Improving a minibinder against 6,7-dimethyl-8-ribityllumazine synthase

Target sequence: MPKAVREIQGKLVADGLRVAFVVSRWNDFVVNRLLSGALDTFERLGGRLDDCAVVRVPGSFEIPLTAKKLALTAAWEAIVCLGALVRGETPHFDYIAAEVTKGIAAVSLETGVPVTYGVITAENLEQAIDRAGMKAGNKGVEAVLAAIELANLYRAIESRPATGRS

Starting binder: GEEEAEELARRAAEAKKYREFEYWANRAMEYVKGNPELLERAIEVAERRLPGVKNKIIKKLLQMLIEDLRRELQKLQQ

The two are predicted to dock like this:
Amino acid sequence: MPKAVREIQGKLVADGLRVAFVVSRWNDFVVNRLLSGALDTFERLGGRLDDCAVVRVPGSFEIPLTAKKLALTAAWEAIVCLGALVRGETPHFDYIAAEVTKGIAAVSLETGVPVTYGVITAENLEQAIDRAGMKAGNKGVEAVLAAIELANLYRAIESRPATGRS
Amino acid sequence: GEEEAEELARRAAEAKKYREFEYWANRAMEYVKGNPELLERAIEVAERRLPGVKNKIIKKLLQMLIEDLRRELQKLQQ
Repeated sequence: MPKAVREIQGKLVADGLRVAFVVSRWNDFVVNRLLSGALDTFERLGGRLDDCAVVRVPGSFEIPLTAKKLALTAAWEAIVCLGALVRGETPHFDYIAAEVTKGIAAVSLETGVPVTYGVITAENLEQAIDRAGMKAGNKGVEAVLAAIELANLYRAIESRPATGRS
Repeated sequence: GEEEAEELARRAAEAKKYREFEYWANRAMEYVKGNPELLERAIEVAERRLPGVKNKIIKKLLQMLIEDLRRELQKLQQ
């Protein structure tokens, strides 16, 4: 089978990337673990913490607008959103989870800046704990890995193709 | 001092619900971070109480706190 199809890839190399983290204060014991794992991962992949900013917001509902304000500064190659919503903490769980998810996606589409989703939406507290560095990985680590990959991918897409056809 | 670090760690370990644990664990970390002696004391208290914690969720949370405290201590020893 011929391998003539060009593959454009985003490398997992954080050197030279400026990344902003929007961090919900709600459930902050869990969310701070997401942040810690994300920052550790960013640094291990060659990133400098001096090239990062942590922006704290009261809760996950405030994440999308904050991410948009950061994206519109044009100072960030990627934005990582970190939060935790657990069913039973508020009667508005389904509404807030849906609005946060839609809002984060909309910021990416509206601004062209990758905004990645590290918001735990859990049916119970045990599930949230497992996703914050216990049995089920770390949602913050997953989000920053995606941010690094997408930032590099979009640079590669926006660069002149290596084929030199222009 | 050490007495406050011990009290905060003990209250976190004795928490019956997540919100109570969250309150005391965050206070403990804020009070002890940056100070190796206080970090070590908080770790000692939390580890001593861990086997006696019956609530599976609180036990997992206390394990997480111990890991976080040890990570902070390692940063100060580098």

All structures and all gains or losses in binding described here are computed predictions, and none has been checked by measurement.

1. E3A/V32A/R71K ranks about level with the starting binder, which remains the working design. Binder positions 3 and 32 make no lasting contact with the target. Arg71, on helix 4, sits near the like charge of target Arg33, while lysine only grazes target Ser36 and Asp40. Any relief from repulsion may be offset by binder Lys60 slipping off target Ile129.

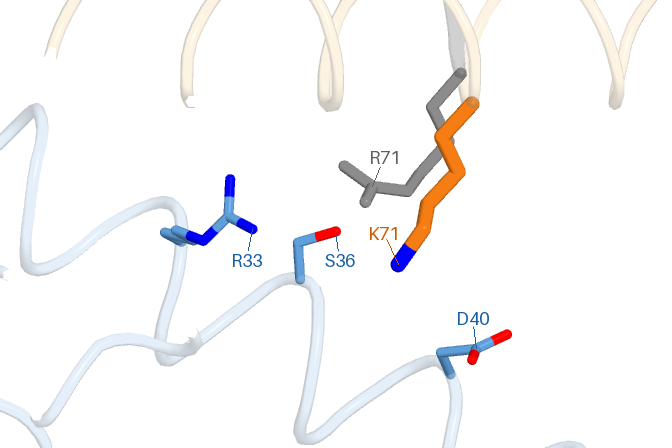
R71K beside target Arg33, Ser36 and Asp40, with the old side chain gray, the new one orange and target residues blue. Dashes in these pictures mark polar contacts in a single prediction; only those that persist from model to model count as bonds in the text.

2. N26A/L61F/D68Y ranks far worse and has no reliable binding pose. The variant removes the hydrogen bond from binder Asn26 to target Asp28 and the salt bridge from Asp68 to target Arg33. It also puts a ring where Leu61 fits against target Phe29 and Ile129, possibly crowding that spot.

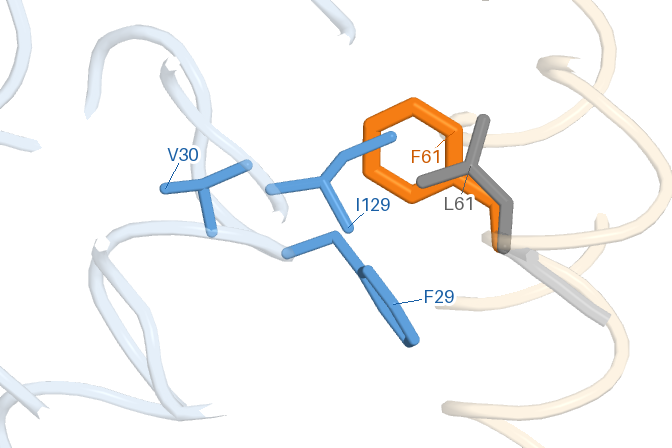
L61F with target Phe29, Val30 and Ile129.

3. R19K/E22D/A25I/M64D is far inferior by the score, and the binder cannot be placed with confidence. In the working design, Met64 lies against target Phe29, Arg33, Ile129 and Met134, a largely nonpolar patch where aspartate is probably costly to bury. The other changes alter helix 2 residues that meet the target from Trp26 to Phe29, so the cause may be shared.

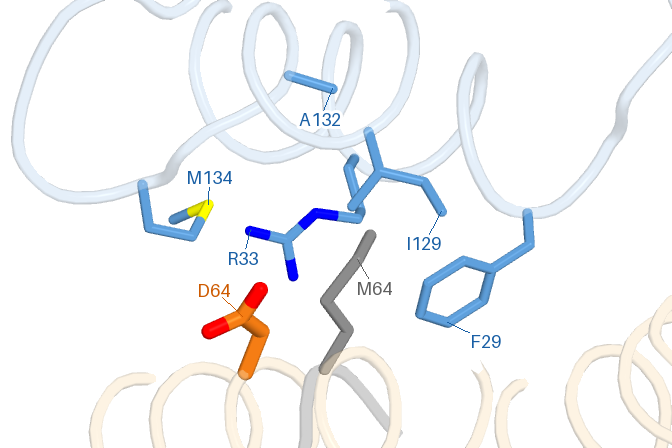
M64D among target Phe29, Arg33, Ile129, Ala132 and Met134.

4. E67A/D68T ranks better and becomes the working design. Both of the binder's acids formed salt bridges with target Arg33. Ala67 now makes no steady contact, but Thr68 both hydrogen-bonds to the arginine and rests against it, while binder Met64 also reaches target Ala132. Exposed salt bridges compete with water, so a closer fit may be worth more here.

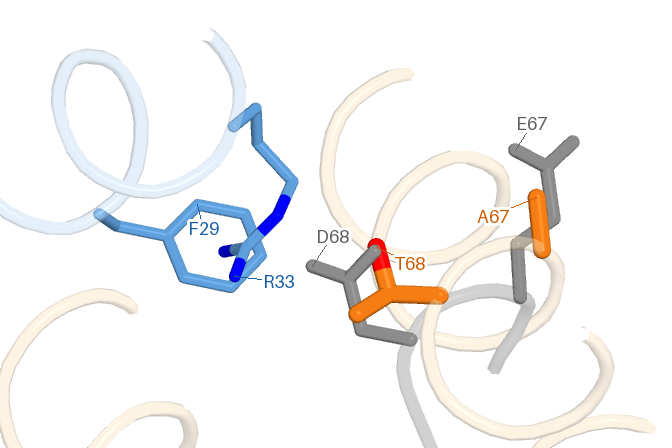
D68T and E67A near target Phe29 and Arg33.

5. Y18N/R19E/E22M/L65F ranks much worse, leaving no dependable pose. Binder Tyr18 had bonded to target Asn27 and leaned on Leu125, and Glu22 had accepted hydrogen bonds from the target backbone at Asp28 and Phe29, a role methionine fills poorly. The new Glu19 may also repel target Glu89, and Phe65 may crowd target Phe29.

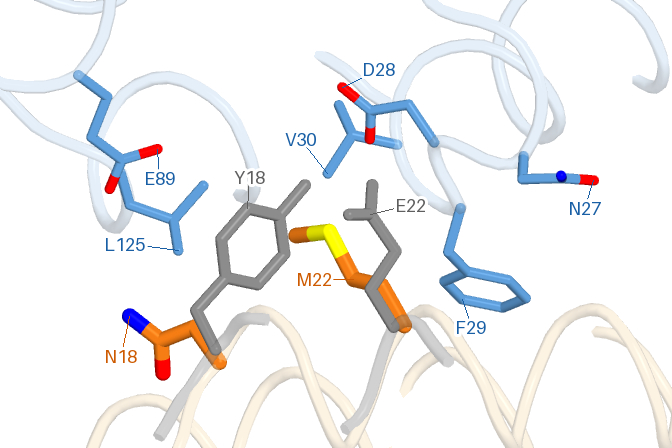
E22M and Y18N with target Asn27, Asp28, Phe29, Val30, Glu89 and Leu125.

6. With Y18L/A25E/K60V/M64F, the design is greatly inferior by the score and its placement is uncertain. A charge replaces the small Ala25 beside target Phe29, and a rigid ring replaces the flexible Met64. Either could spoil the nonpolar fit. Tyr18's hydrogen bond and Lys60's salt bridges to target Glu126 and Asp130 are given up too.

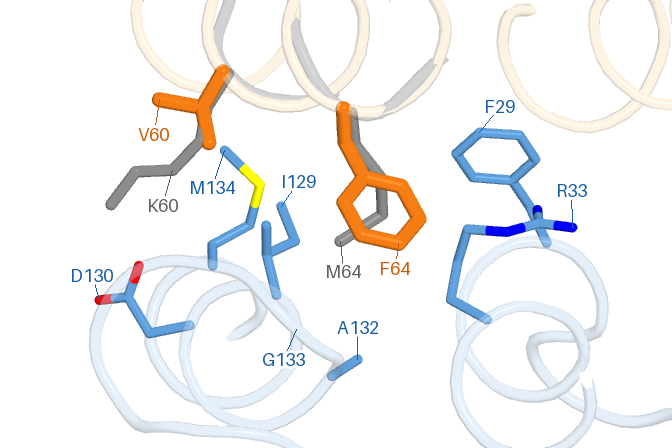
M64F and K60V, laid onto the earlier design's pose, with target Phe29, Arg33, Ile129, Asp130, Ala132, Gly133 and Met134.

7. E22Y/K60Y/M64A also ranks far worse, without a trustworthy pose. Alanine is too short to span the target patch that Met64 covers and probably leaves a gap. The two tyrosines add bulk while removing the charged groups that met the target's backbone and its acidic side chains.

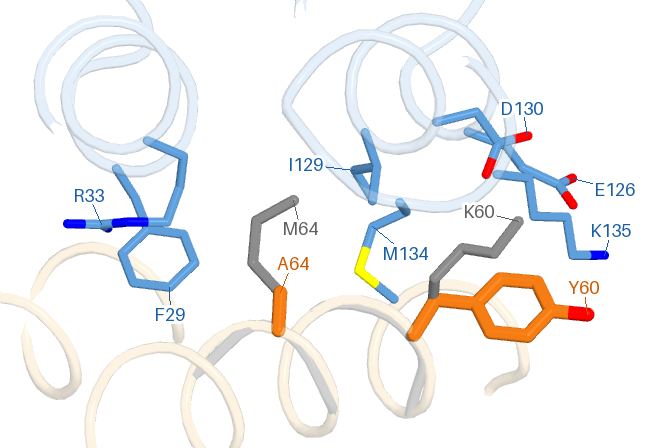
K60Y and M64A, laid onto the earlier design's pose, with target Phe29, Arg33, Glu126, Ile129, Asp130, Met134 and Lys135.

8. L61I/Q63S/E72D ranks far worse, and the binder shifts on the target. Leu61 touched target Phe29 and Ile129, whereas Ile61 touches Leu125 and Ile129. Binder Tyr18, Ile57 and Lys60 each lose a contact. Since Gln63 and Glu72 only brushed the target, isoleucine's branching close to the backbone is a plausible cause, though it is not tested alone.

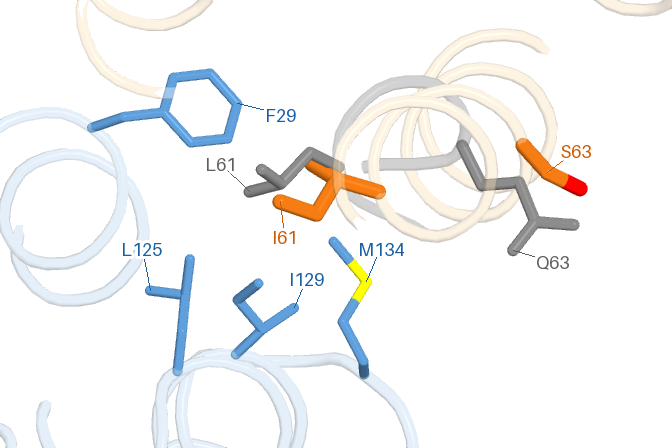
L61I and Q63S with target Phe29, Leu125, Ile129 and Met134.

9. R19Y/E22V is inferior by the score. Tyr19 finds no stable partner, and Val22 touches target Phe29 but cannot reproduce glutamate's hydrogen bonds to the target backbone. The bonds from binder Tyr18 to target Asn27 and from binder Asn26 to target Asp28 vanish as well, as does Leu65's packing. This polar network seems to outweigh Glu22's nearness to the like charge of Asp28.

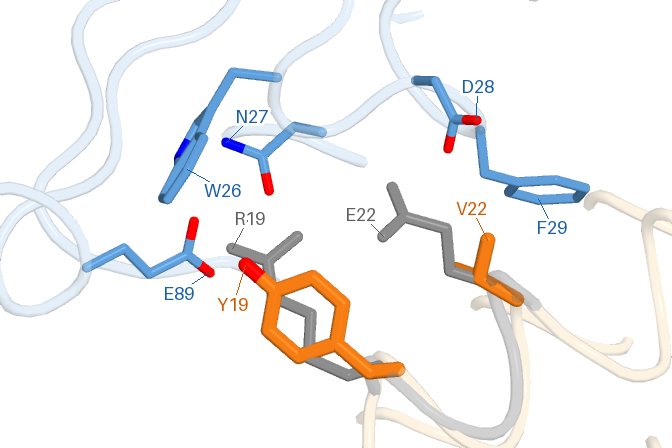
E22V and R19Y with target Trp26, Asn27, Asp28, Phe29 and Glu89.

10. L61E/M64L ranks much worse and yields no convincing pose. Glutamate brings a charge to the spot facing target Phe29 and Ile129, where it would probably lack a partner. Leucine keeps position 64 nonpolar, but it is shorter and more branched than methionine and may fit less well.

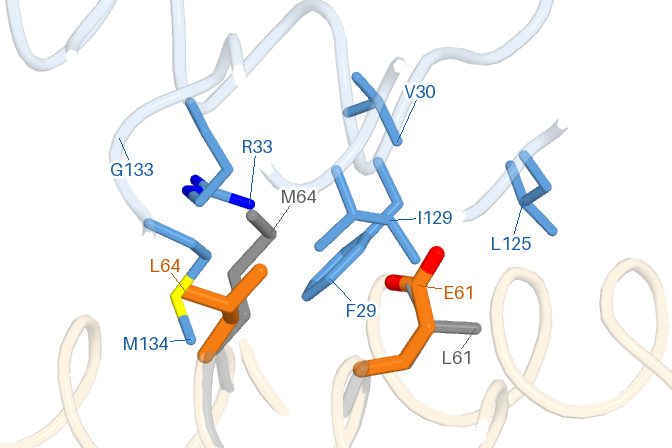
M64L and L61E, laid onto the earlier design's pose, with target Phe29, Val30, Arg33, Leu125, Ile129, Gly133 and Met134.

11. For F21W/E22V/I57R the score is far inferior, and no pose is well supported. E22V again removes the hydrogen bonds to the target backbone. Since variant 9 carries that change with a smaller loss, the added harm may come from a larger ring beside target Phe29, or from arginine where Ile57 lay on target Leu125 and Glu126.

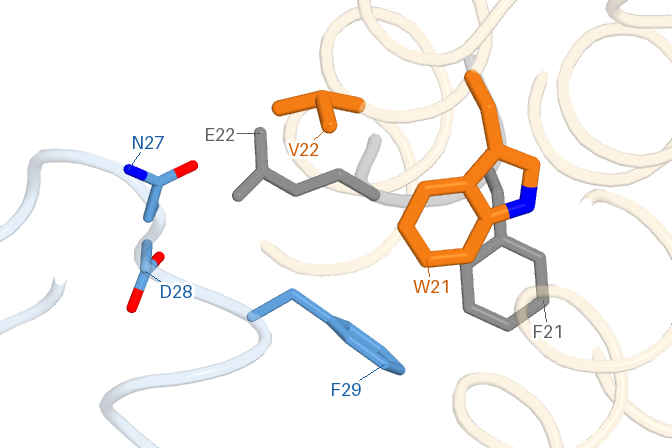
E22V and F21W beside target Asn27, Asp28 and Phe29.

12. A25M/K60H ranks far worse, with no credible placement. Histidine is shorter than lysine and mostly neutral, so it is unlikely to keep the salt bridges to target Glu126 and Asp130. Ala25 already touches target Phe29, and all three variants that enlarge it fare badly, which suggests there is little spare room.

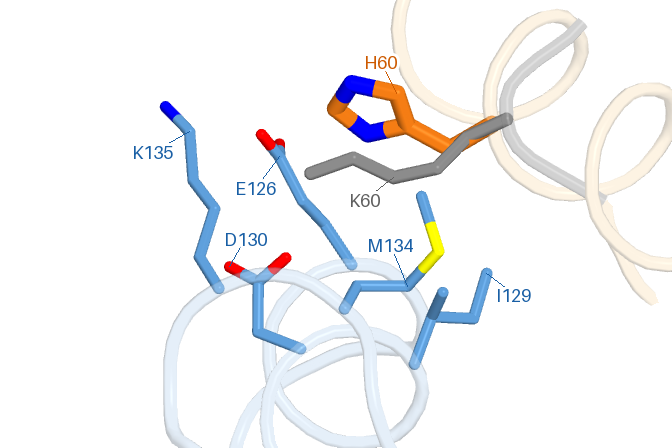
K60H with target Glu126, Ile129, Asp130, Met134 and Lys135.

13. E22Q/M64R/L65M is markedly inferior by the score and lacks a reliable pose. Arg64 would bring a positive charge into the nonpolar patch, right beside target Arg33. The other changes look milder, although glutamine may hold the target backbone less firmly than glutamate, and Met65 reshapes a contact with target Phe29.

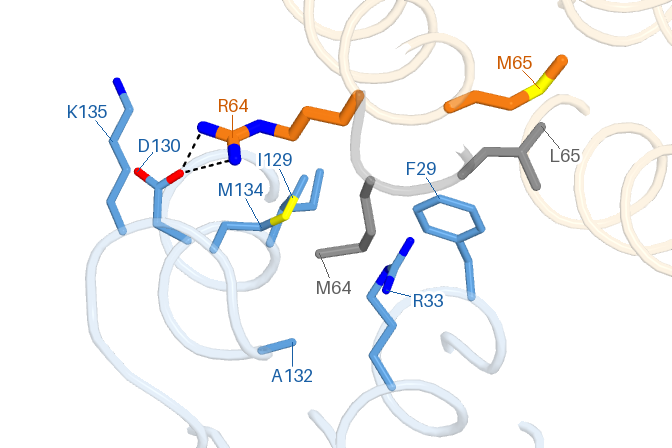
M64R and L65M with target Phe29, Arg33, Ile129, Asp130, Ala132, Met134 and Lys135.

14. I57V/K60M/L61A ranks better and is carried forward. Val57 keeps the contacts with target Leu125 and Glu126. Met60 still lies along target Glu126 and Ile129, shedding both lysine's salt bridges and its like-charge encounter with target Lys135. Ala61 only skims target Phe29 and Ile129, while binder Glu22 gains packing on Phe29 and Tyr18 loses its hydrogen bond. Smaller side chains may let helix 4 settle more comfortably, and the Lys60 salt bridges appear dispensable.

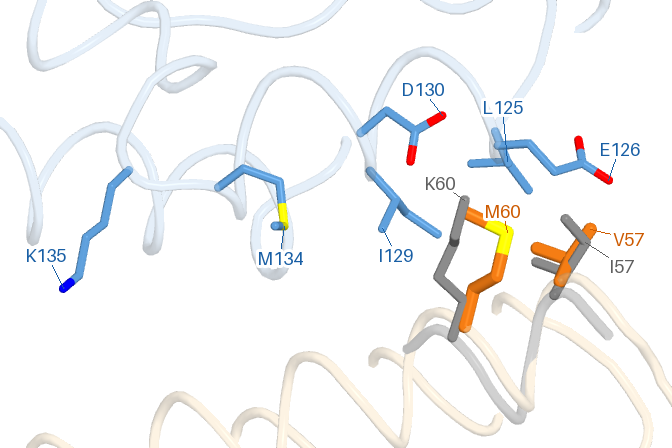
K60M and I57V with target Leu125, Glu126, Ile129, Asp130, Met134 and Lys135.

15. Y31E/M60A/A67V/R71D is superior by the score and takes over as the working design. Position 71 trades a salt bridge with target Asp40 for one with Arg33, and Val67 gains a nonpolar contact with target Met134. Ala60 still touches target Ile129, binder Met64 extends to target Val30, and position 31 stays off the interface. The helix 4 gains seem to outweigh some lost contacts at binder Glu22 and Asn26, though no single change can be credited.

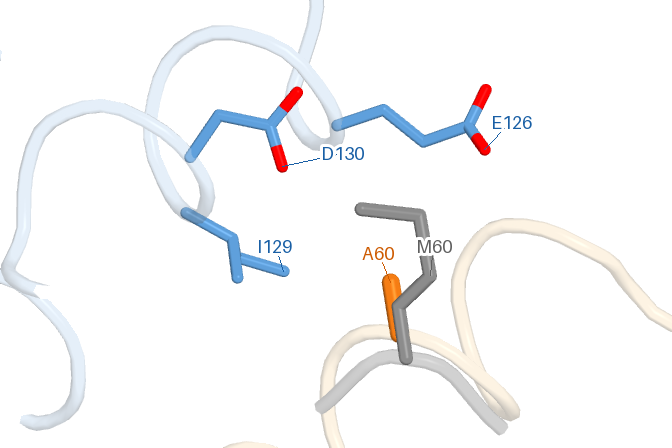
M60A with target Glu126, Ile129 and Asp130.

16. E2A/Q63E ranks about the same and is not kept. Binder position 2, on helix 1, has no steady target contact, and position 63 just brushes target Met134 as either glutamine or glutamate. A salt bridge appears between binder Lys75 and target Asp40 without evident benefit.

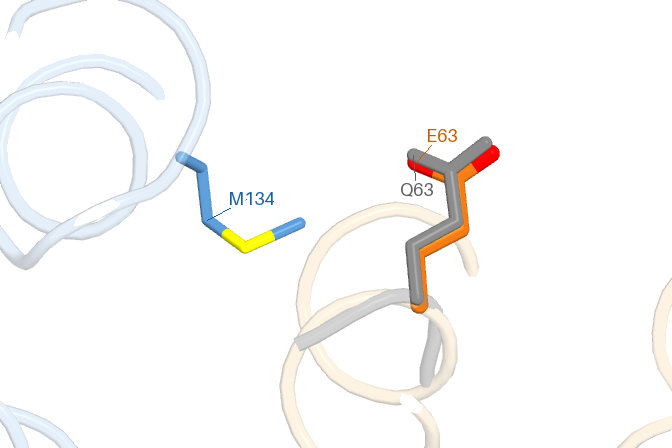
Q63E beside target Met134.

17. E2A/K17N ranks better and becomes the working design. Neither position holds a contact with the target, so direct interactions do not explain the gain. Elsewhere, binder Glu22 regains its packing on target Asn27 and its bond to the Phe29 backbone, Thr68 shifts its packing from target Arg33 to Phe29, and Phe21 leaves Phe29. Because E2A brought no gain in variant 16, Asn17 may be responsible, perhaps by adjusting the loop before helix 2.

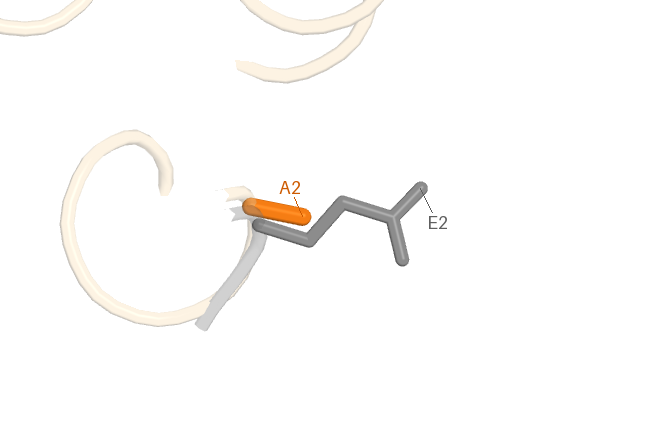
E2A, with no target residue close enough to be drawn.

18. R19P/Q63G ranks far worse. Arg19 had a hydrogen bond to target Asn27 and a salt bridge to Glu89, and proline keeps neither. Binder Glu22 loses its hold on target Asn27 and the Asp28 backbone, and Ala25 parts from target Phe29. Gly63 grazes target Met134 much as glutamine did, but both proline and glycine can unsettle a helix.

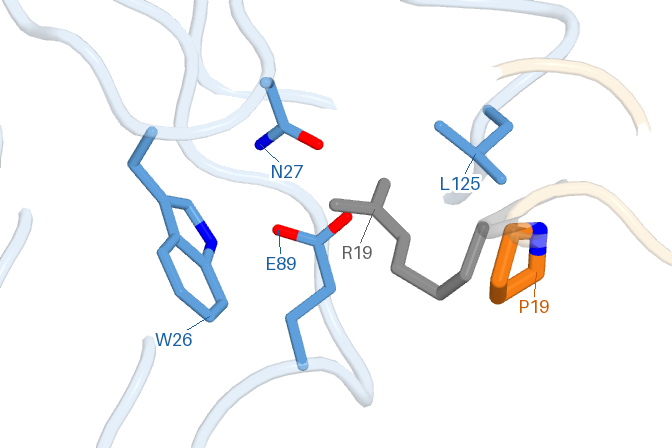
R19P with target Trp26, Asn27, Glu89 and Leu125.

The best design is variant 17, which accumulates the changes from variants 4, 14, 15 and 17. It ranks far better than the start, and its interface is predicted with confidence.

Final binder: GAEEAEELARRAAEAKNYREFEYWANRAMEEVKGNPELLERAIEVAERRLPGVKNKVIKAALQMLIVTLRDELQKLQQ

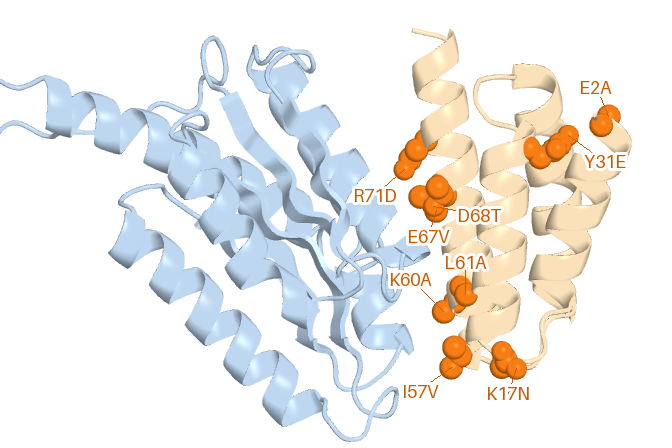
The final complex, with the target pale blue, the binder pale orange and side chains that differ from the start as orange spheres.

The predictions favor a binder that surrounds target Phe29 with nonpolar side chains, here Ala25, Met29, Met64 and Leu65. Met64 reaches on to target Val30, Arg33, Ile129 and Met134, and every variant replacing it ranks far worse, though always with other changes present. Tyr18 and Val57 cover target Leu125, and Val67 covers target Met134. Alanine suits binder positions 60 and 61.

Around this core, the predictions favor well-placed polar groups. Binder Glu22 bonds to the target backbone at Asp28 and Phe29, Asn26 to target Asp28, and Arg19 to target Asn27 and Glu89. Thr68 and Asp71 share target Arg33, while Lys56 pairs with target Glu126 and Lys75 bonds to target Ser36.

They disfavor charges at binder positions 25, 61 and 64, added bulk beside target Phe29, loss of the polar groups at 19 and 22, and proline or glycine in the contacting helices. Extra salt bridges do not in themselves improve predicted binding, and close fit appears to matter more.